# Side-chain swaps in a minibinder against an Acidobacteriota response regulator

The target is a response regulator from Acidobacteriota, possibly a single domain of it.

Target sequence: MIPVKCLIADDADGARELLRYVLEGQEIEVIEARDGQEAIDLALEHTPDFVILDIGMPKVDGFGVVSALRGMQIFNATPILALTAASGDLNRRDFEKAGFTAWLPKPIRPAIIRQALADFTC

Starting minibinder: SPELDRAIAEAARLVRRLTRKYARAYRNLDRAEDQWIANGKDDPSQTVFQYSFFMEKHHMIRLIAAQKHYQQLLAEKAALEQ

Modelled complex:
Amino acid sequence: MIPVKCLIADDADGARELLRYVLEGQEIEVIEARDGQEAIDLALEHTPDFVILDIGMPKVDGFGVVSALRGMQIFNATPILALTAASGDLNRRDFEKAGFTAWLPKPIRPAIIRQALADFTC
Amino acid sequence: SPELDRAIAEAARLVRRLTRKYARAYRNLDRAEDQWIANGKDDPSQTVFQYSFFMEKHHMIRLIAAQKHYQQLLAEKAALEQ
């Protein structure tokens, strides 16, 4: 059986660790990147089934990463999810135009993610 | 192989079932996001939005796993027919 693979790109250790914990609990192989260039390199090496990107990463930000990946045919249909600050004027159209399939405002509340997992597995 | 054919049929049924579950979770998320925006991005609506987001992602992950399993079985059948 070929495992499901997720690439998480976030320079913040706490958010990355929370997401890794939840995904590994579902037997998903997690690949971690700390900046946008590393995210691009690891996506090419590992061909993840879906990607979670923090927008505000150093070197290449999340918009730069999604642009690079969508320029490659192998990632045309890959779900790419944005994590972004809750504030500001960015909207659904901005993320969809950039190539993201979904977005979630930060901060992510650990209690909510744990509750969703518990309800899903019940 | 009758056993492999049966496994392929079962995997296909699972993919169809999980596709419907994912589609429902997707609509729930879309509605929760719209409500969050309509409420001025307030804290209670953001809680519902985050919950719906992770529910939808859990369904997405389960569907991806089922699709990979189905494709693996199809590849096994193709290899046996060579």

All structures and binding outcomes here are computed predictions, not measurements.

## Design 1: Gln46Lys

Following Gln46Lys in the binder, the target is predicted to be bound far worse than by the starting design, our initial reference. Gln46, on helix 2, only grazes target Pro105 and Pro107, yet the variant cannot be placed reliably. Such light contacts don't explain the loss, though repulsion from nearby target Arg109 might contribute. The swap is dropped.

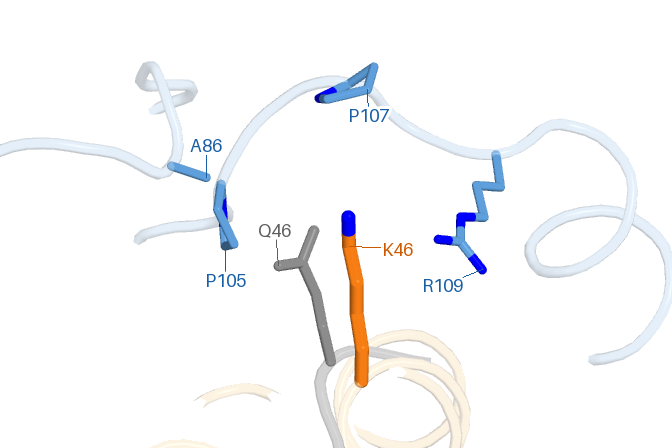
Gln46Lys overlaid on the earlier pose, with the old side chain gray, the new one orange, and target residues including Pro105, Pro107 and Arg109 blue. Here and below, any dashes link polar atoms that lie close in one sampled model; the text follows the consensus of the predictions, so the two can differ.

## Design 2: Ile61Leu

Once Ile61Leu is made, the binder is expected to hold the target far more loosely. Ile61, on helix 2, rests against target Ile28 and Phe50, and leucine yields no dependable complex. Both are hydrophobic and the same size, so this patch probably cares about where the side chain branches. Ile61 stays.

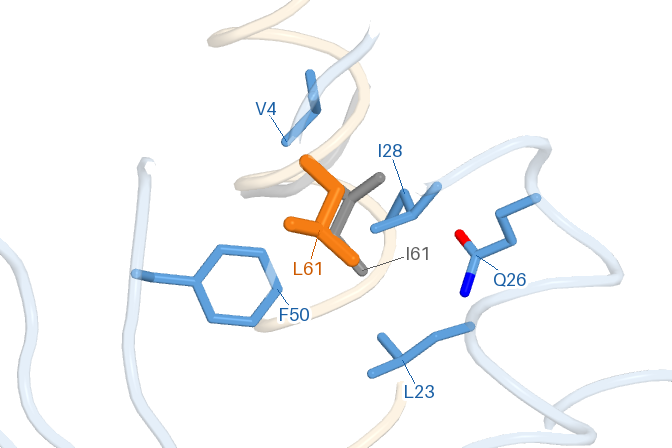
Ile61Leu among target Val4, Leu23, Gln26, Ile28 and Phe50.

## Design 3: Glu33Leu and His59Asn

With Glu33Leu and His59Asn, predicted binding weakens sharply. Glu33, on helix 1, forms a salt bridge with target Arg92 and both touches and hydrogen-bonds to target Trp103. His59, on helix 2, leans on target Phe120. The variant has no trustworthy pose. Leucine's inability to make those polar bonds is a plausible cause, but either swap could be responsible. Neither is kept.

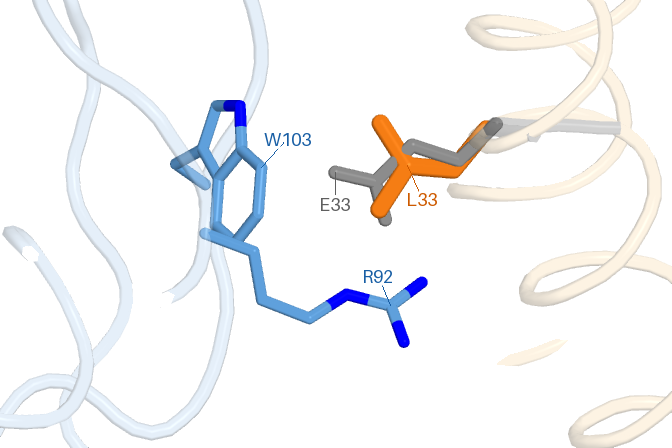
Glu33Leu beside target Arg92 and Trp103.

## Design 4: His58Leu

Following His58Leu, the target is predicted to be bound better than by the reference. His58, on helix 2, sits against target Gln26, Ala116, Leu117 and Phe120. Leucine keeps these neighbours but gives up a hydrogen bond to Gln26. The pocket is mostly nonpolar, so burying leucine likely costs less than burying a polar ring. Elsewhere, binder Phe49 picks up target Leu104, while binder Phe54 loses target Leu19. This becomes the reference.

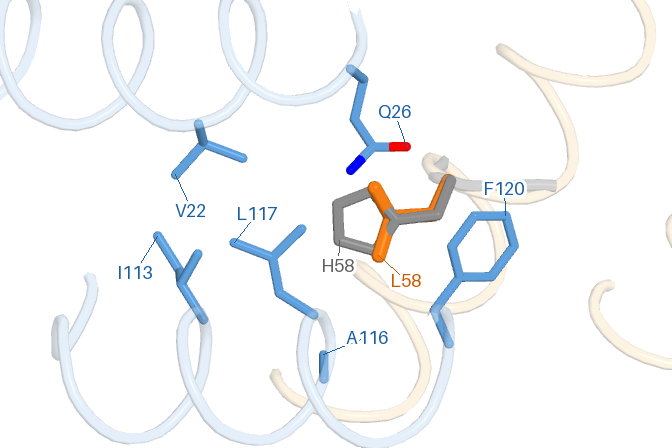
His58Leu surrounded by target Gln26, Ala116, Leu117 and Phe120.

## Design 5: Tyr51Pro and Leu58Ile

Once Tyr51Pro and Leu58Ile go in, the computed grip is far looser. In the reference, Tyr51 lies along target Gln115, Ala116 and Asp119, hydrogen-bonding to the aspartate. The variant finds no convincing placement. Proline removes the ring and probably distorts helix 2, although a beta-branched isoleucine may also fit poorly beside target Leu117 and Phe120. Both are discarded.

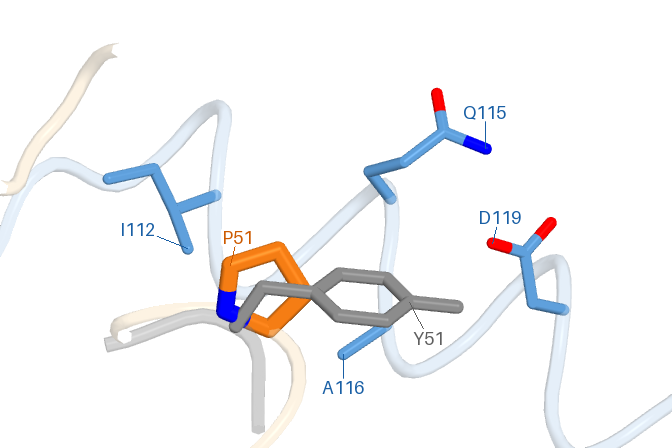
Tyr51Pro overlaid on the earlier pose, near target Ile112, Gln115, Ala116 and Asp119.

## Design 6: Met55Gly

With Met55Gly, modelled binding weakens greatly. Met55, on helix 2, covers target Ala116 and Phe120, and without it the binder's position is uncertain. Glycine offers no side chain to bury and is a poor helix former, so both packing and helix stability may suffer. Met55 stays.

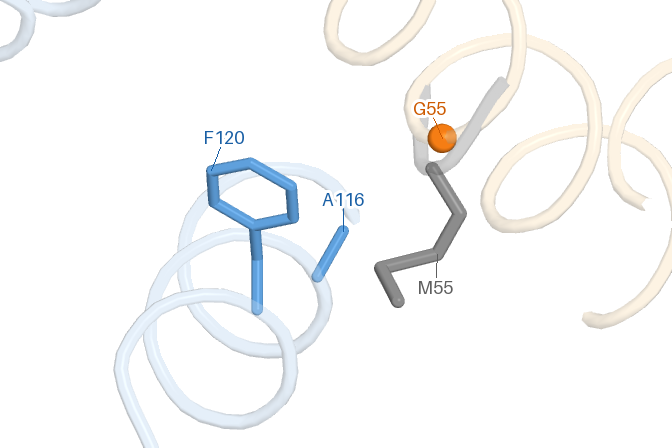
Met55Gly superposed on the earlier pose, facing target Ala116 and Phe120.

## Design 7: Trp36Tyr and Thr47Asp

Following Trp36Tyr and Thr47Asp, the target is expected to be bound better than by the reference. On helix 1, Tyr36 meets target Trp103 and Pro105 just as tryptophan does. On helix 2, Asp47 retains threonine's contact with target Ile112 and adds a salt bridge to target Arg109.

That charge pair is an attractive explanation, but the swaps arrive together and other contacts shift too: binder Ile37 reaches target Trp103, and binder Lys41 bonds to the backbone of target Leu90. Both swaps enter the reference.

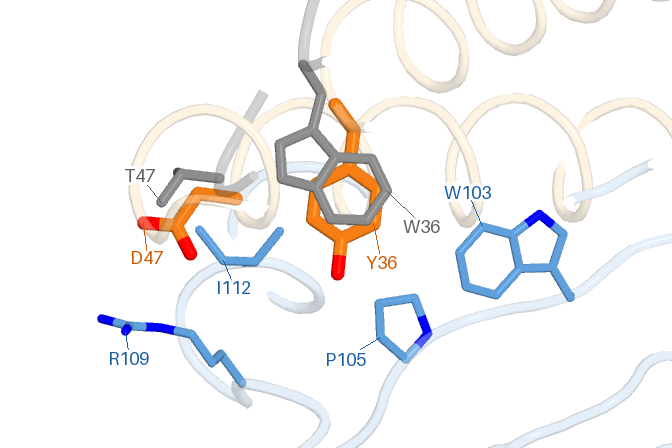
Thr47Asp and Trp36Tyr with target Trp103, Pro105, Arg109 and Ile112.

## Design 8: Tyr26Arg and Tyr51Leu

Once Tyr26Arg and Tyr51Leu are introduced, the binder is predicted to bind more loosely. Tyr26, on helix 1, touches and hydrogen-bonds to target Arg92, whereas Arg26 finds no lasting partner. Leu51 cannot keep tyrosine's hydrogen bond to target Asp119 and settles against target Ile112, Ile113 and Ala116. The whole binder also sits differently, so blame is hard to assign. The reference is unchanged.

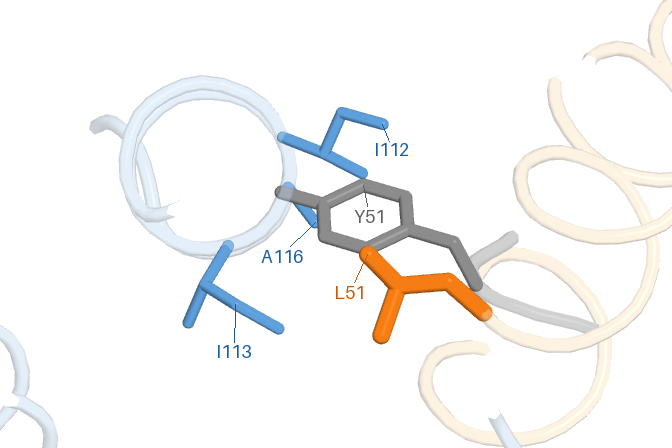
Tyr51Leu near target Ile112, Ile113 and Ala116, with the old binder overlaid on the new pose.

## Design 9: Gln46Lys

With Gln46Lys on the current reference, predicted binding holds about steady. Lysine keeps glutamine's contact with target Pro105 and adds a hydrogen bond to the backbone of target Lys106. The contrast with design 1 shows how much background matters. Perhaps neighbouring binder Asp47 now offsets the positive charge, or the improved interface is simply more forgiving. The swap is not carried forward.

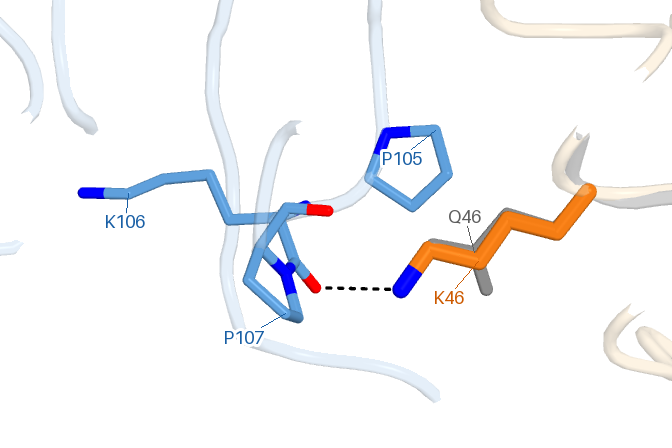
Gln46Lys beside target Pro105, Lys106 and Pro107.

## Design 10: Val15Ile and Phe49Leu

Following Val15Ile and Phe49Leu, computed binding is worse than for the reference. Position 15, on helix 1, has no persistent target contact with either residue. Phe49, on helix 2, spans target Trp103 and Pro105, but leucine reaches only the proline. Target Trp103 also loses its hydrogen bond to binder Glu33 and its contact with binder Ile37. Poorer packing around that tryptophan seems the likelier cause, though an internal effect of Ile15 remains possible. Both are dropped.

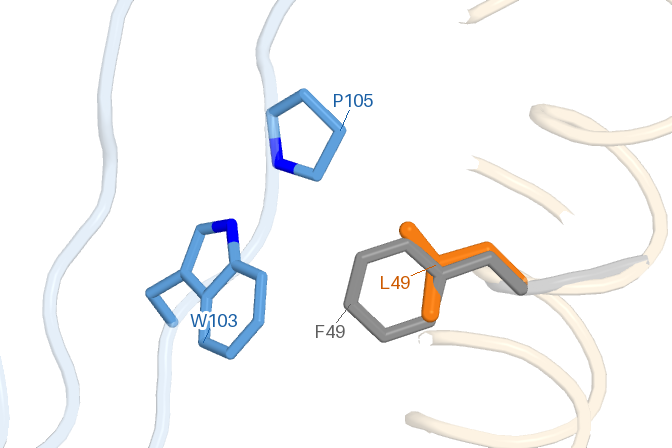
Phe49Leu next to target Trp103 and Pro105.

## Design 11: Asp30Glu

Once Asp30Glu is made, the binder is expected to bind much as before. Asp30, on helix 1, forms a salt bridge with target Arg92. The longer glutamate instead rests against that arginine and makes a backbone hydrogen bond to it. The exchange appears roughly even, and the reference keeps Asp30.

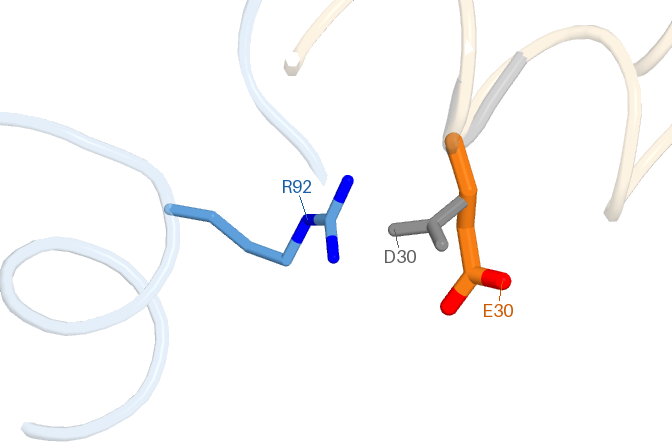
Asp30Glu beside target Arg92.

## Design 12: Tyr26Arg and Lys57Met

With Tyr26Arg and Lys57Met, predicted binding improves. Arg26 gives up tyrosine's hold on target Arg92, forms a salt bridge with target Glu96, and lies against target Thr101, bonding to its backbone. On helix 2, Met57 keeps lysine's contact with target Leu81 and also reaches target Leu23.

Methionine is long and flexible like lysine but uncharged, which should suit these leucines. Binder Phe49 and Phe53 also gain contacts with target Leu104 and Ala102, respectively. This comparison alone cannot divide the credit, and the pair becomes part of the reference.

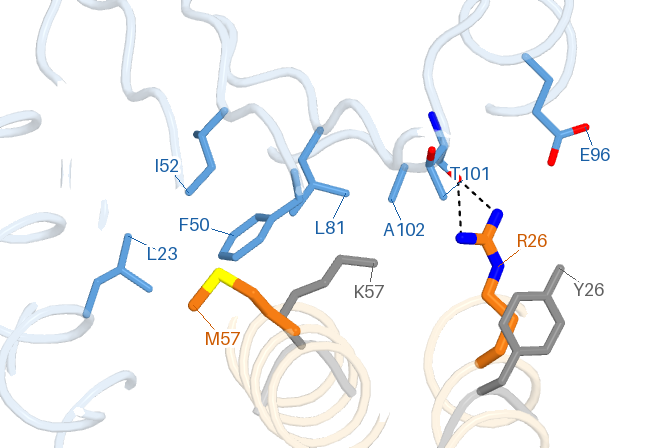
Lys57Met and Tyr26Arg with target residues including Leu23, Leu81, Glu96 and Thr101.

## Design 13: Ala11Lys and Tyr51Leu

Following Ala11Lys and Tyr51Leu, the target is predicted to be bound about as well as by the reference. Position 11, on helix 1, makes no sustained contact either way. Leu51 keeps target Gln115 and Ala116 and trades the hydrogen bond to target Asp119 for nonpolar contact with target Ile112, which may compensate. Binder Met55 now touches that aspartate. Neither swap is retained.

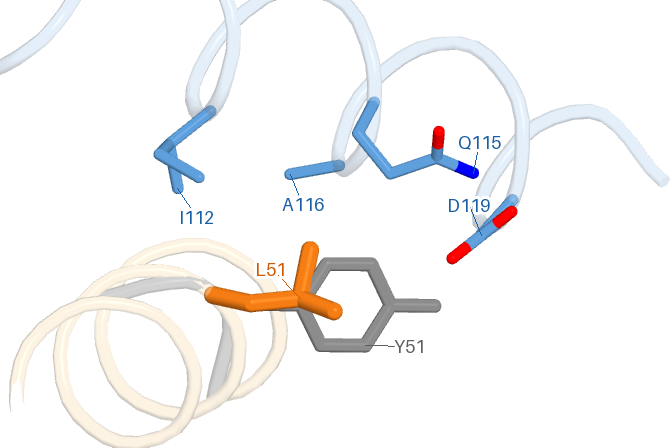
Tyr51Leu among target Ile112, Gln115, Ala116 and Asp119.

## Design 14: Tyr51Leu

Once Tyr51Leu is made alone, modelled binding is much as before. Leucine again lies on target Ile112, Gln115 and Ala116, so tyrosine's bond to target Asp119 looks dispensable here. The reference keeps Tyr51.

Notice that this sequence differs from design 8 only by Lys57Met, yet it matches a stronger reference than the one design 8 falls short of. That points to a benefit from Met57, at least alongside Arg26 and Leu51.

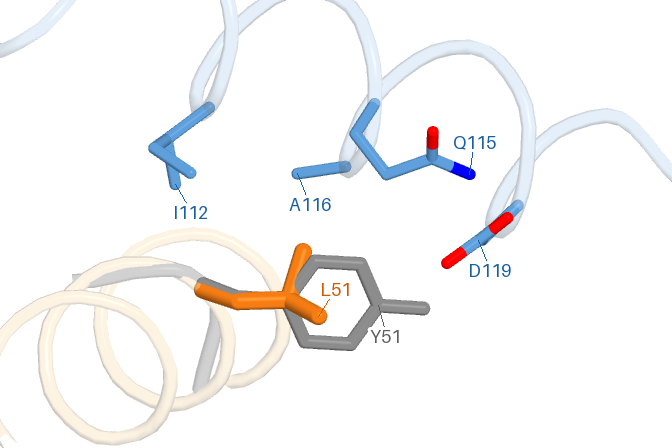
Tyr51Leu facing target Ile112, Gln115, Ala116 and Asp119.

## Design 15: Asp30Tyr and Gln72Asn

With Asp30Tyr and Gln72Asn, computed binding stays roughly level. Tyr30 remains against target Arg92 without the salt bridge and hydrogen-bonds to target Glu96, which loses its own salt bridge to binder Arg26. On helix 2, Gln72 merely brushes target Met1 and Ile2, while Asn72 sits against Ile2. Gains and losses may cancel, and neither swap is kept.

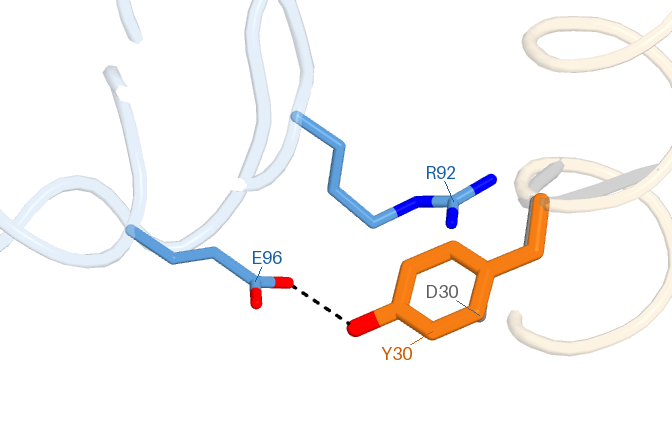
Asp30Tyr with target Arg92 and Glu96.

## Design 16: Gln50Glu

Following Gln50Glu, the target is expected to be held about as well as by the reference. Gln50, on helix 2, hydrogen-bonds to the target backbone at Pro105, Pro107 and Arg109. Glutamate lacks the amide donor and keeps only the bond at Arg109, but gains a salt bridge to that residue, plausibly making up the difference. Contact with target Leu104 and Ile112 persists. Gln50 stays.

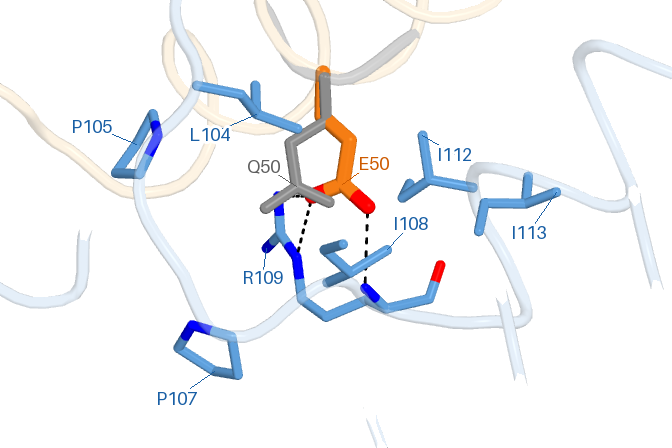
Gln50Glu near target Leu104, Pro105, Pro107, Arg109 and Ile112.

## Design 17: Gln46Lys

Once Gln46Lys is placed on this reference, the binder is predicted to bind about as before. As in design 9, lysine stays on target Pro105 and bonds to the backbone of target Lys106, while here binder Phe49 slips off target Leu104. The added bond brings no evident advantage, so Gln46 remains.

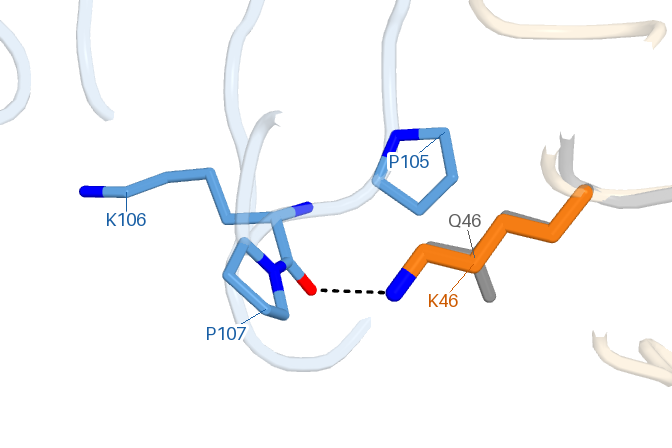
Gln46Lys alongside target Pro105, Lys106 and Pro107.

## Design 18: Asp30Glu

With Asp30Glu, predicted binding holds about steady. Glutamate preserves the packing and backbone hydrogen bond with target Arg92, but loses the salt bridge and approaches the like-charged target Glu96. That sounds costly, and may be tolerated because binder Glu33 and Asp34 also pair with the arginine. The swap is not kept.

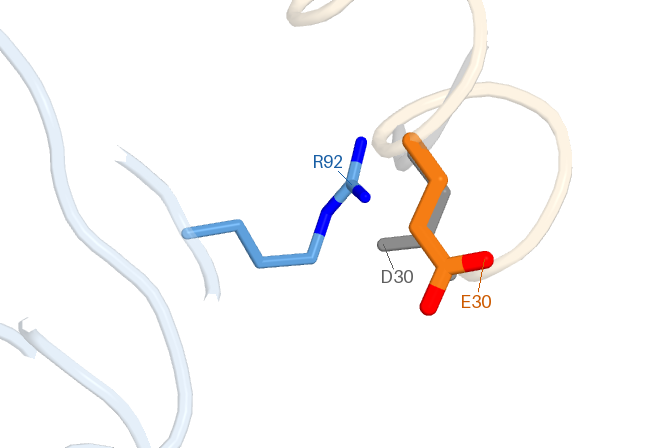
Asp30Glu next to target Arg92.

## The best design and what this target wants

The overall best is design 12, which carries Tyr26Arg, Trp36Tyr, Thr47Asp, Lys57Met and His58Leu. It is predicted to bind far better than the start, with a confidently modelled interface.

Final sequence: SPELDRAIAEAARLVRRLTRKYARARRNLDRAEDQYIANGKDDPSQDVFQYSFFMEMLHMIRLIAAQKHYQQLLAEKAALEQ

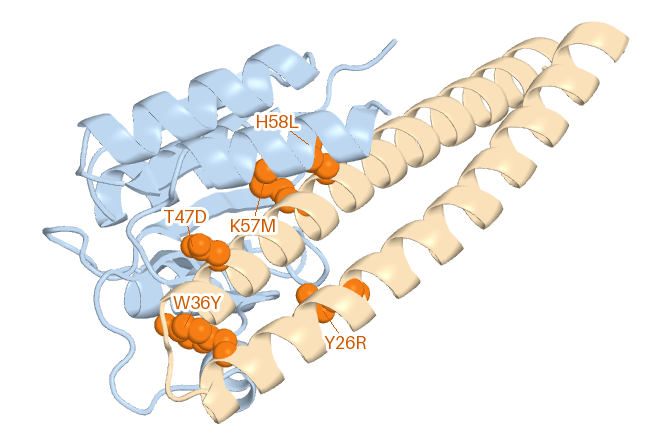
The whole final complex, with the target pale blue, the binder pale orange, and side chains that differ from the start as orange spheres.

The predictions favor a hydrophobic face on binder helix 2. That means leucine at 58 and methionine at 55 against target Phe120 and its neighbours, methionine at 57 against target Leu23 and Leu81, and isoleucine at 61 against target Ile28 and Phe50. Aromatic rings at binder 36, 49, 53 and 54 cover the target stretch from Trp103 to Pro105, although 53 and 54 are never varied.

Around this core, the favored design pairs opposite charges: binder Asp47 with target Arg109, binder Arg26 with target Glu96, and binder acids at 30, 33 and 34 with target Arg92. The evidence for 26, 33 and 47 comes from paired swaps, so their individual worth is uncertain. In the improved binder, 30 tolerates glutamate or tyrosine, 50 glutamate and 46 lysine, while 51 accepts leucine when Met57 is present.

The predictions argue against glycine at 55 and leucine at 61 and, less directly, against proline within helix 2 or leucine in place of Glu33 or Phe49. They also suggest rechecking a swap whenever the background changes, since the same side chain can be costly in one design and harmless in another.